Scientist: How does a binder hold a surface that mixes arginines, exposed backbone and hydrophobic side chains? That is the problem at this site on a bacterial VapC family toxin, from a type II toxin-antitoxin system.

The target is: MEPRRVLIDTNVVLWAASDTHRLSRRARSTLNDAATRPWLSAVTGVEIATKVAIGKLRLDLPAGEFIAEGSRSLGAAVLPVTMEHALGVSDLPMHHRDPFDRLLVAQARSEGLAILTADRVFARYDVEVIW

The starting minibinder, our first incumbent, is: SKESEIFKRGIQFSDDPEEQREEIEELVKSVYEALKSASEKGINLTIYRSFPASALPKENLKYLLDTLAEKGIDYEKRITAQGTIELRLRLKKQ

Structure prediction before any mutation:
Amino acid sequence: MEPRRVLIDTNVVLWAASDTHRLSRRARSTLNDAATRPWLSAVTGVEIATKVAIGKLRLDLPAGEFIAEGSRSLGAAVLPVTMEHALGVSDLPMHHRDPFDRLLVAQARSEGLAILTADRVFARYDVEVIW
Amino acid sequence: SKESEIFKRGIQFSDDPEEQREEIEELVKSVYEALKSASEKGINLTIYRSFPASALPKENLKYLLDTLAEKGIDYEKRITAQGTIELRLRLKKQ
């Protein structure tokens, strides 16, 4: 059986940590399925750390510790950002202005990953979206 | 043979007890399929799952453990000082 490989967006990490009711039934089912291979992007790390630093996100613990705990709880492997991922952003239509979201799309396309996200804008790209 | 990987993963339960029973059935099925697939390849797999004890009412915790047993899955259960239930799951011998 081939595992389902999914890239988790930043909101899913946050909601899985403290607001699990915001996850859709399909998102919970996907995360719970033993065949799922979840990935957590280093982009999510940058996004969380940046938002904490500029006061747009508040956490009860340091961002690095939060990410490590979230990755462990979700059983997610960390996906680093490569030059191929970074350059892949230039090929995307301009559906998102947020560079973090655009980079997640580029990573998902390059690595052949579905994206687990509530953001319907992701469906406008050539990527599979799960929600 | 040796035991292979323990893969710690939290379970995301709904807060609706009726939906939790469906989620338990889905979870147990996926665990069984993973354990069976590993067994067919000669691997003694242990699957590790965790969740807050507060996530399930007593009736649904019992339902989870009973459903695992009915499916032929042995479990070891531990409750941490932080109130987290940890399960180690393996196919029953025989």

Colleague: All structures and binding effects here are computed predictions, not laboratory measurements.

Scientist: Binder F13, in a loop, only grazes target T20 and R28. F to Q at position 13 would impair recognition. True?

Colleague: True, predicted recognition is severely impaired, and no reliable pose emerges. Such faint contacts don't explain that; perhaps the ring supports the binder's own loop.

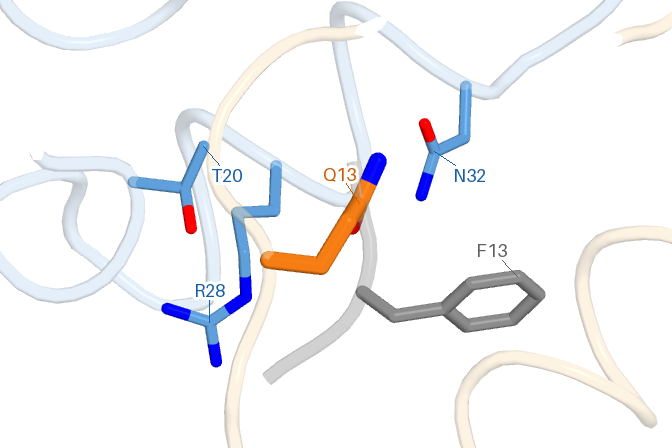
F to Q at position 13, overlaid on the incumbent's pose near T20, R28 and N32, with the old side chain gray, the new orange and target residues blue. In every panel, a dashed line is a polar contact in that particular model; a bond that most other predictions lack is treated as absent in the text.

Scientist: Binder R9, in that loop, hydrogen-bonds to the backbone of target D33 and T36 and rests against P38 and L74. Would R to I at position 9 cost it grip?

Colleague: Yes, its predicted grip loosens. Isoleucine keeps only L74, and its side chain cannot donate hydrogen bonds. That probably outweighs new contacts from binder Q12 to target A16 and T20, and binder R49 to target N32.

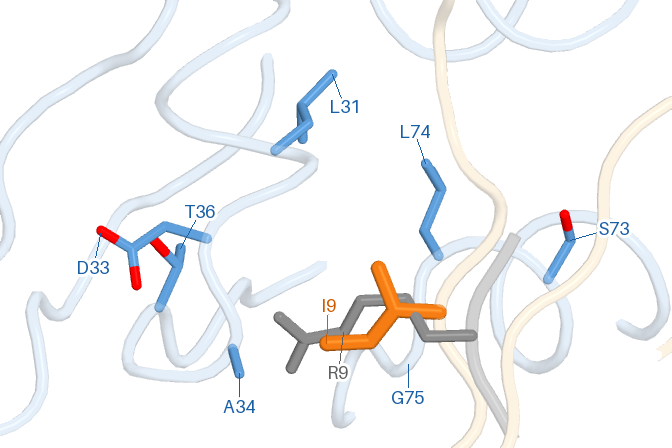
R to I at position 9, with target D33, T36 and L74.

Scientist: Binder E23, in helix 2, lies against target R25 and forms a salt bridge with R28. How does binding shift, if at all, with E to Q at position 23?

Colleague: Predicted binding shifts sharply downward, leaving no trustworthy pose. Glutamine is similar in size but neutral, so the charge seems to matter.

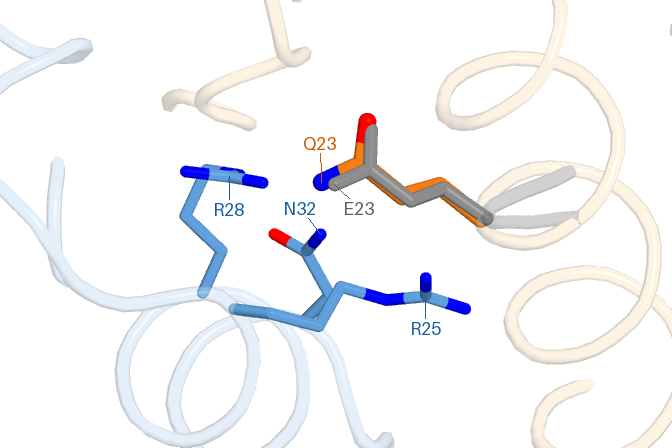
E to Q at position 23, overlaid on the incumbent's pose near target R25 and R28.

Scientist: Binder E26 forms a salt bridge with target R25 and a hydrogen bond with S29. Would E to N at position 26 help or hurt?

Colleague: Neither, really, in the prediction. Asparagine makes no lasting contact, and binder E23 stops packing against R25. Neighboring glutamates may satisfy that arginine well enough.

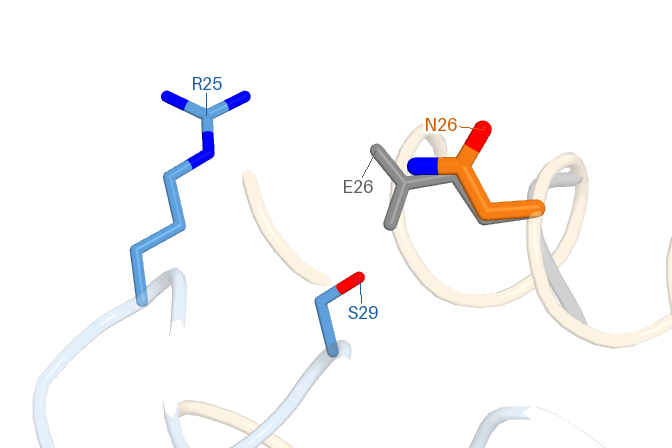
E to N at position 26, with target R25 and S29.

Scientist: Back to binder E23, beside target R25 and R28. E to W at position 23 would impair recognition. True?

Colleague: True, the predicted damage is large, with no dependable pose. Tryptophan can stack on arginine but, like glutamine, lacks the negative charge this spot apparently needs.

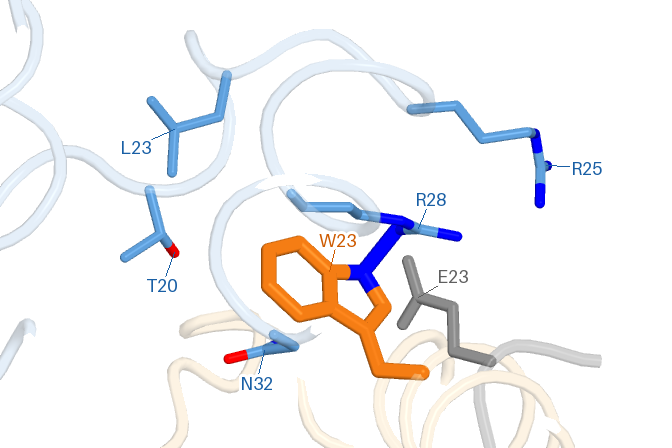
E to W at position 23, with target R25 and R28.

Scientist: Binder S30, also in helix 2, sits against target D33 and hydrogen-bonds to the A34 backbone. Would the variant with S to F at position 30 lose grip?

Colleague: Yes, its modelled grip loosens greatly, and its placement becomes uncertain. The ring removes the hydroxyl and probably crowds the target's loop.

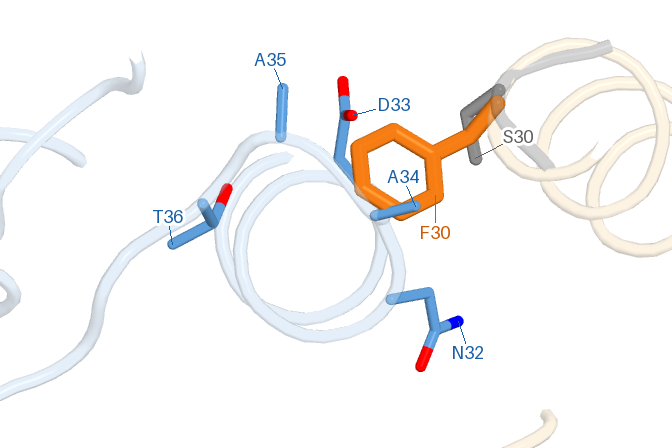
S to F at position 30, overlaid on the incumbent's pose near target D33 and A34.

Scientist: Binder R49, on a strand, just brushes target N32 and A34. How does binding shift with R to H at position 49?

Colleague: Predicted binding hardly shifts. Histidine has no stable target contact, while binder F7, R9 and I11 gain contacts with target A34, L31 and N32, respectively. The arginine looks dispensable.

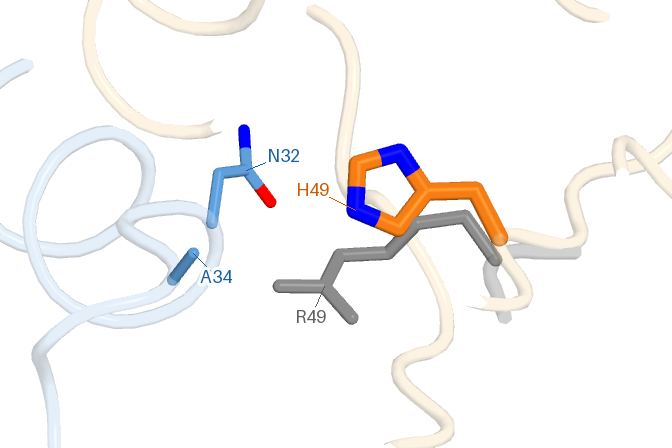
R to H at position 49, with target N32 and A34.

Scientist: Binder V28, in helix 2, has no regular contact with the target. Would V to A at position 28 help or hurt?

Colleague: Neither, by prediction. Alanine is also out of contact, and the helix seems to tolerate it.

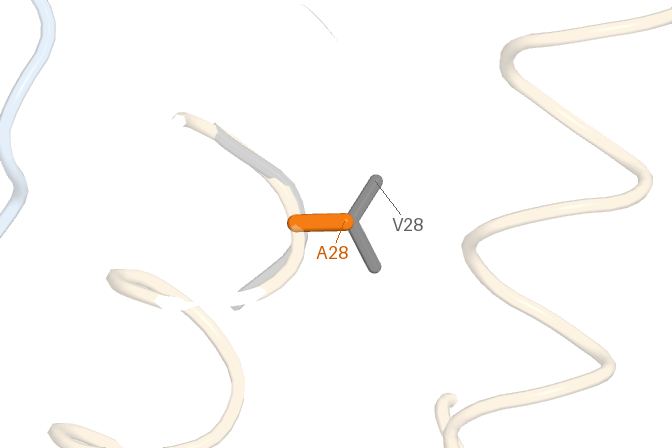
V to A at position 28, with no target residue close enough to draw.

Scientist: Binder S14, in the loop, lightly touches target R28. S to Y at position 14 would impair recognition. True?

Colleague: True, predicted recognition falls steeply, and no convincing pose remains. The loop may have no room for a ring there.

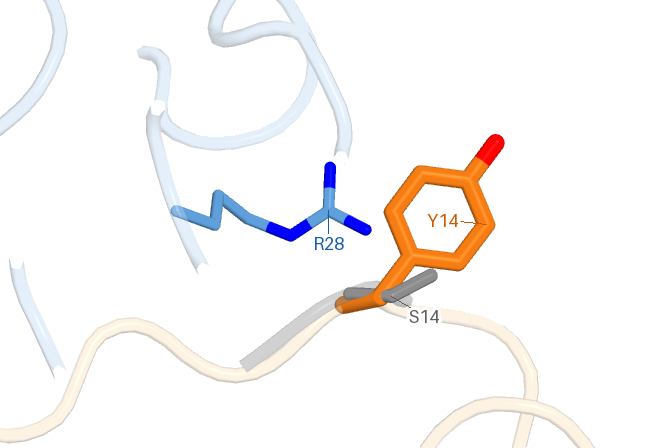
S to Y at position 14, with target R28.

Scientist: Binder E70, in helix 3, makes no persistent target contact. Would E to K at position 70 loosen the grip?

Colleague: No, the expected grip stays about the same. Lysine doesn't engage the target either, so this charge reversal is probably too remote to matter.

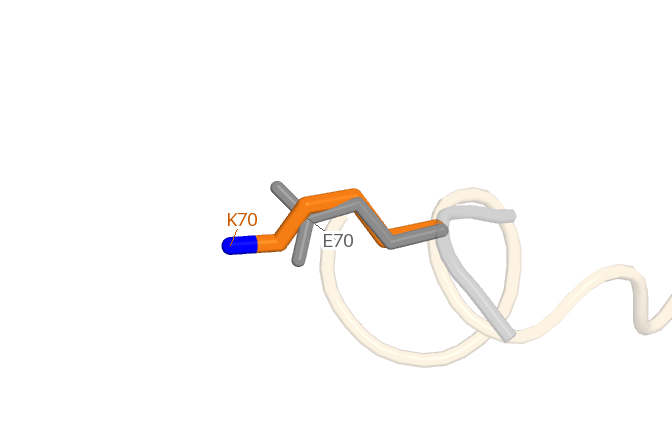
E to K at position 70, with no target residue close enough to draw.

Scientist: Take binder S14 again, skimming target R28. How does binding shift with S to N at position 14?

Colleague: Far downward, in the prediction. Asparagine packs against R28, but binder E19 loses its salt bridge to target R25, and both E19 and E23 stop packing there. As with tyrosine, added bulk may disturb the fit.

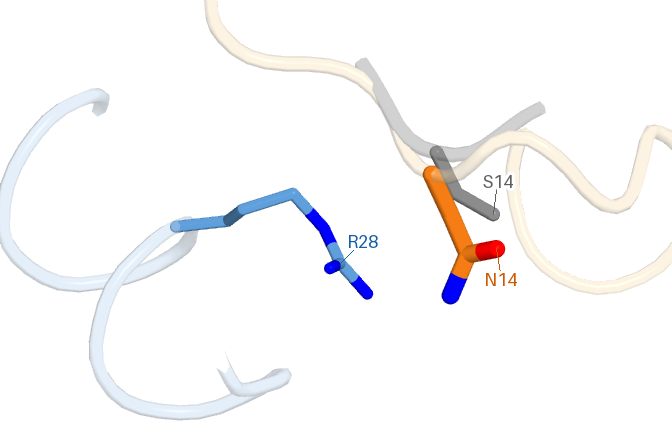
S to N at position 14, with target R28.

Scientist: Binder D15, next along the loop, scarcely reaches target H21. Would D to H at position 15 help or hurt?

Colleague: Neither, as modelled. Histidine does settle against H21, but that contact apparently adds little.

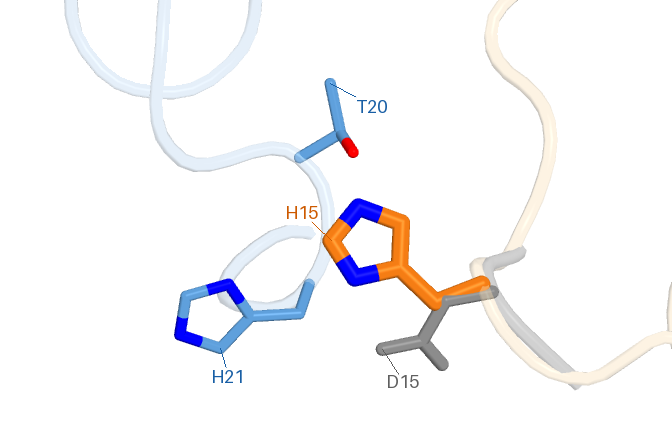
D to H at position 15, with target T20 and H21.

Scientist: Return to binder F13, at the fringe of target T20 and R28. F to E at position 13 would impair recognition. True?

Colleague: True, predicted recognition suffers badly, without a credible pose. Both polar replacements fare poorly, which fits a structural role for the ring, though the contacts cannot establish it.

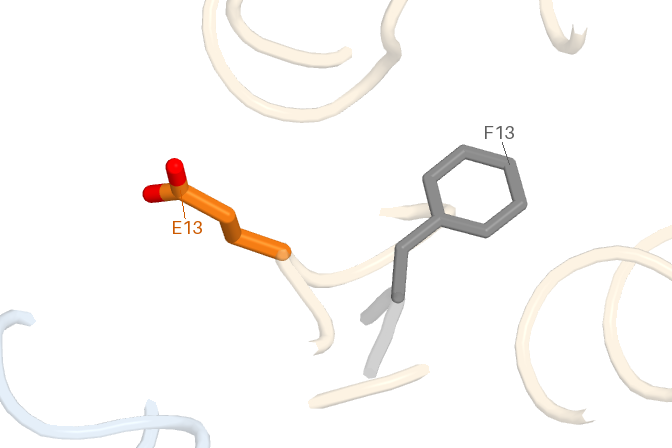
F to E at position 13, overlaid on the incumbent's pose, with no target residue close enough to draw.

Scientist: Binder S30 meets target D33 and the A34 backbone. Would the variant with S to M at position 30 lose grip?

Colleague: Yes, its computed grip weakens drastically, and the pose is unresolved. Methionine is flexible but, like phenylalanine, is larger and has no hydroxyl. Either difference could be responsible.

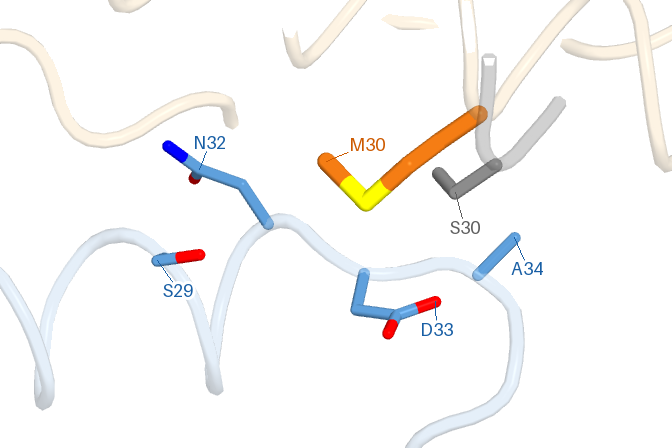
S to M at position 30, with target D33 and A34.

Scientist: Binder Q12, in the loop, lies against target L23, R28 and L31, and its backbone hydrogen-bonds to N32. How does binding shift with Q to F at position 12?

Colleague: Predicted binding shifts strongly upward, and this variant becomes the incumbent. The ring keeps R28 and L31, trades L23 for A16 and L74, and leaves the backbone bond intact. Binder R9 also reaches target G75. This largely hydrophobic patch probably suits a ring better than an amide.

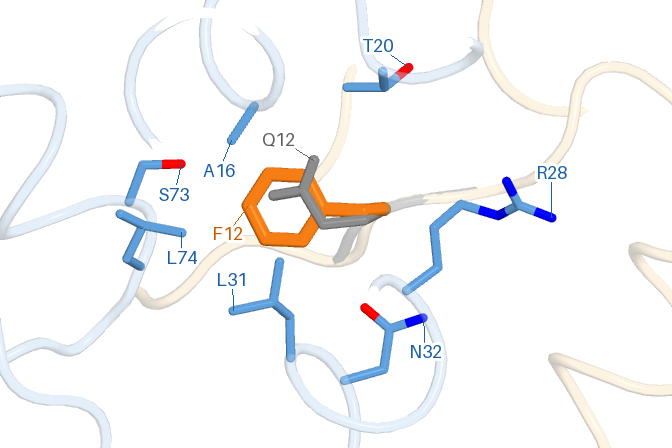
Q to F at position 12, with target A16, R28, L31, N32 and L74.

Scientist: Binder G10 shares a backbone hydrogen bond with target S73. With F12 in place, would G to Q at position 10 help or hurt?

Colleague: It is predicted to help, so the incumbent now carries both substitutions. The S73 bond stays, and binder F12 adds target T20 and L23, though binder R9 loses its bond to target D33. Glutamine gains no contact itself; replacing flexible glycine may steady the loop and seat the ring better.

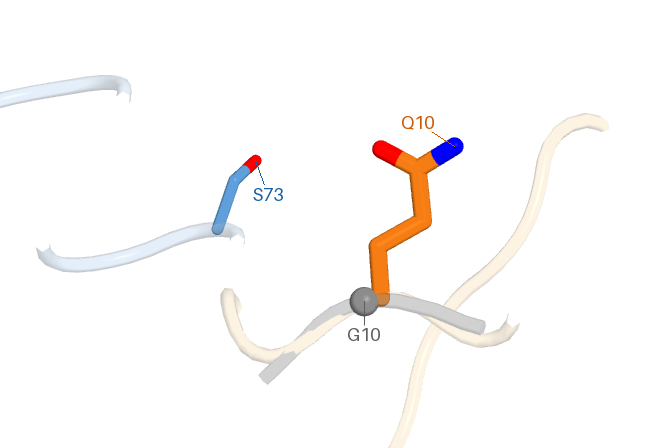
G to Q at position 10, with target S73.

Scientist: Binder E5, in helix 1, forms a salt bridge with target R72. E to R at position 5 would impair recognition. True?

Colleague: Not true; predicted recognition stays roughly steady, and the incumbent stands. Arginine makes no lasting contact, so that bridge seems to contribute little.

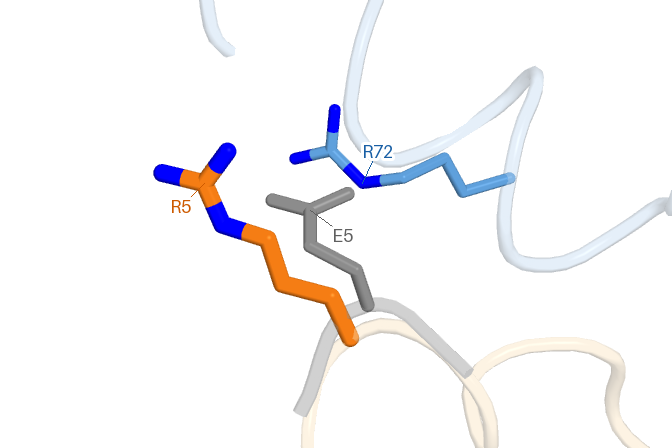
E to R at position 5, with target R72.

Scientist: Which design comes out best?

Colleague: The one combining Q to F at position 12 with G to Q at position 10. Its predicted binding is far better than the start's, with a confidently modelled interface.

Its sequence is: SKESEIFKRQIFFSDDPEEQREEIEELVKSVYEALKSASEKGINLTIYRSFPASALPKENLKYLLDTLAEKGIDYEKRITAQGTIELRLRLKKQ

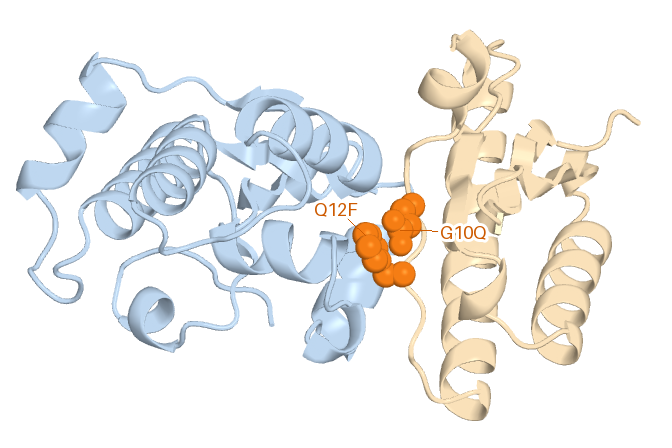
The final complex, with the target pale blue, the binder pale orange and the side chains that differ from the start as orange spheres.

Scientist: What does this target want from a binder?

Colleague: The predictions favor a loop that places phenylalanine at binder position 12 against target A16, L23, L31 and L74. Around it, they favor arginine at 9 to reach the target's backbone, glutamine over glycine at 10, and phenylalanine at 13. On helix 2 they favor a negative charge at 23 facing target R25 and R28, probably supported by binder E19, and a small serine at 30 beside target A34. Binder positions 5, 15, 26, 28, 49 and 70 tolerate the substitutions tried. The predictions argue against adding bulk at 14 or 30, making 13 polar, neutralizing 23, or giving up the arginine's hydrogen bonding at 9.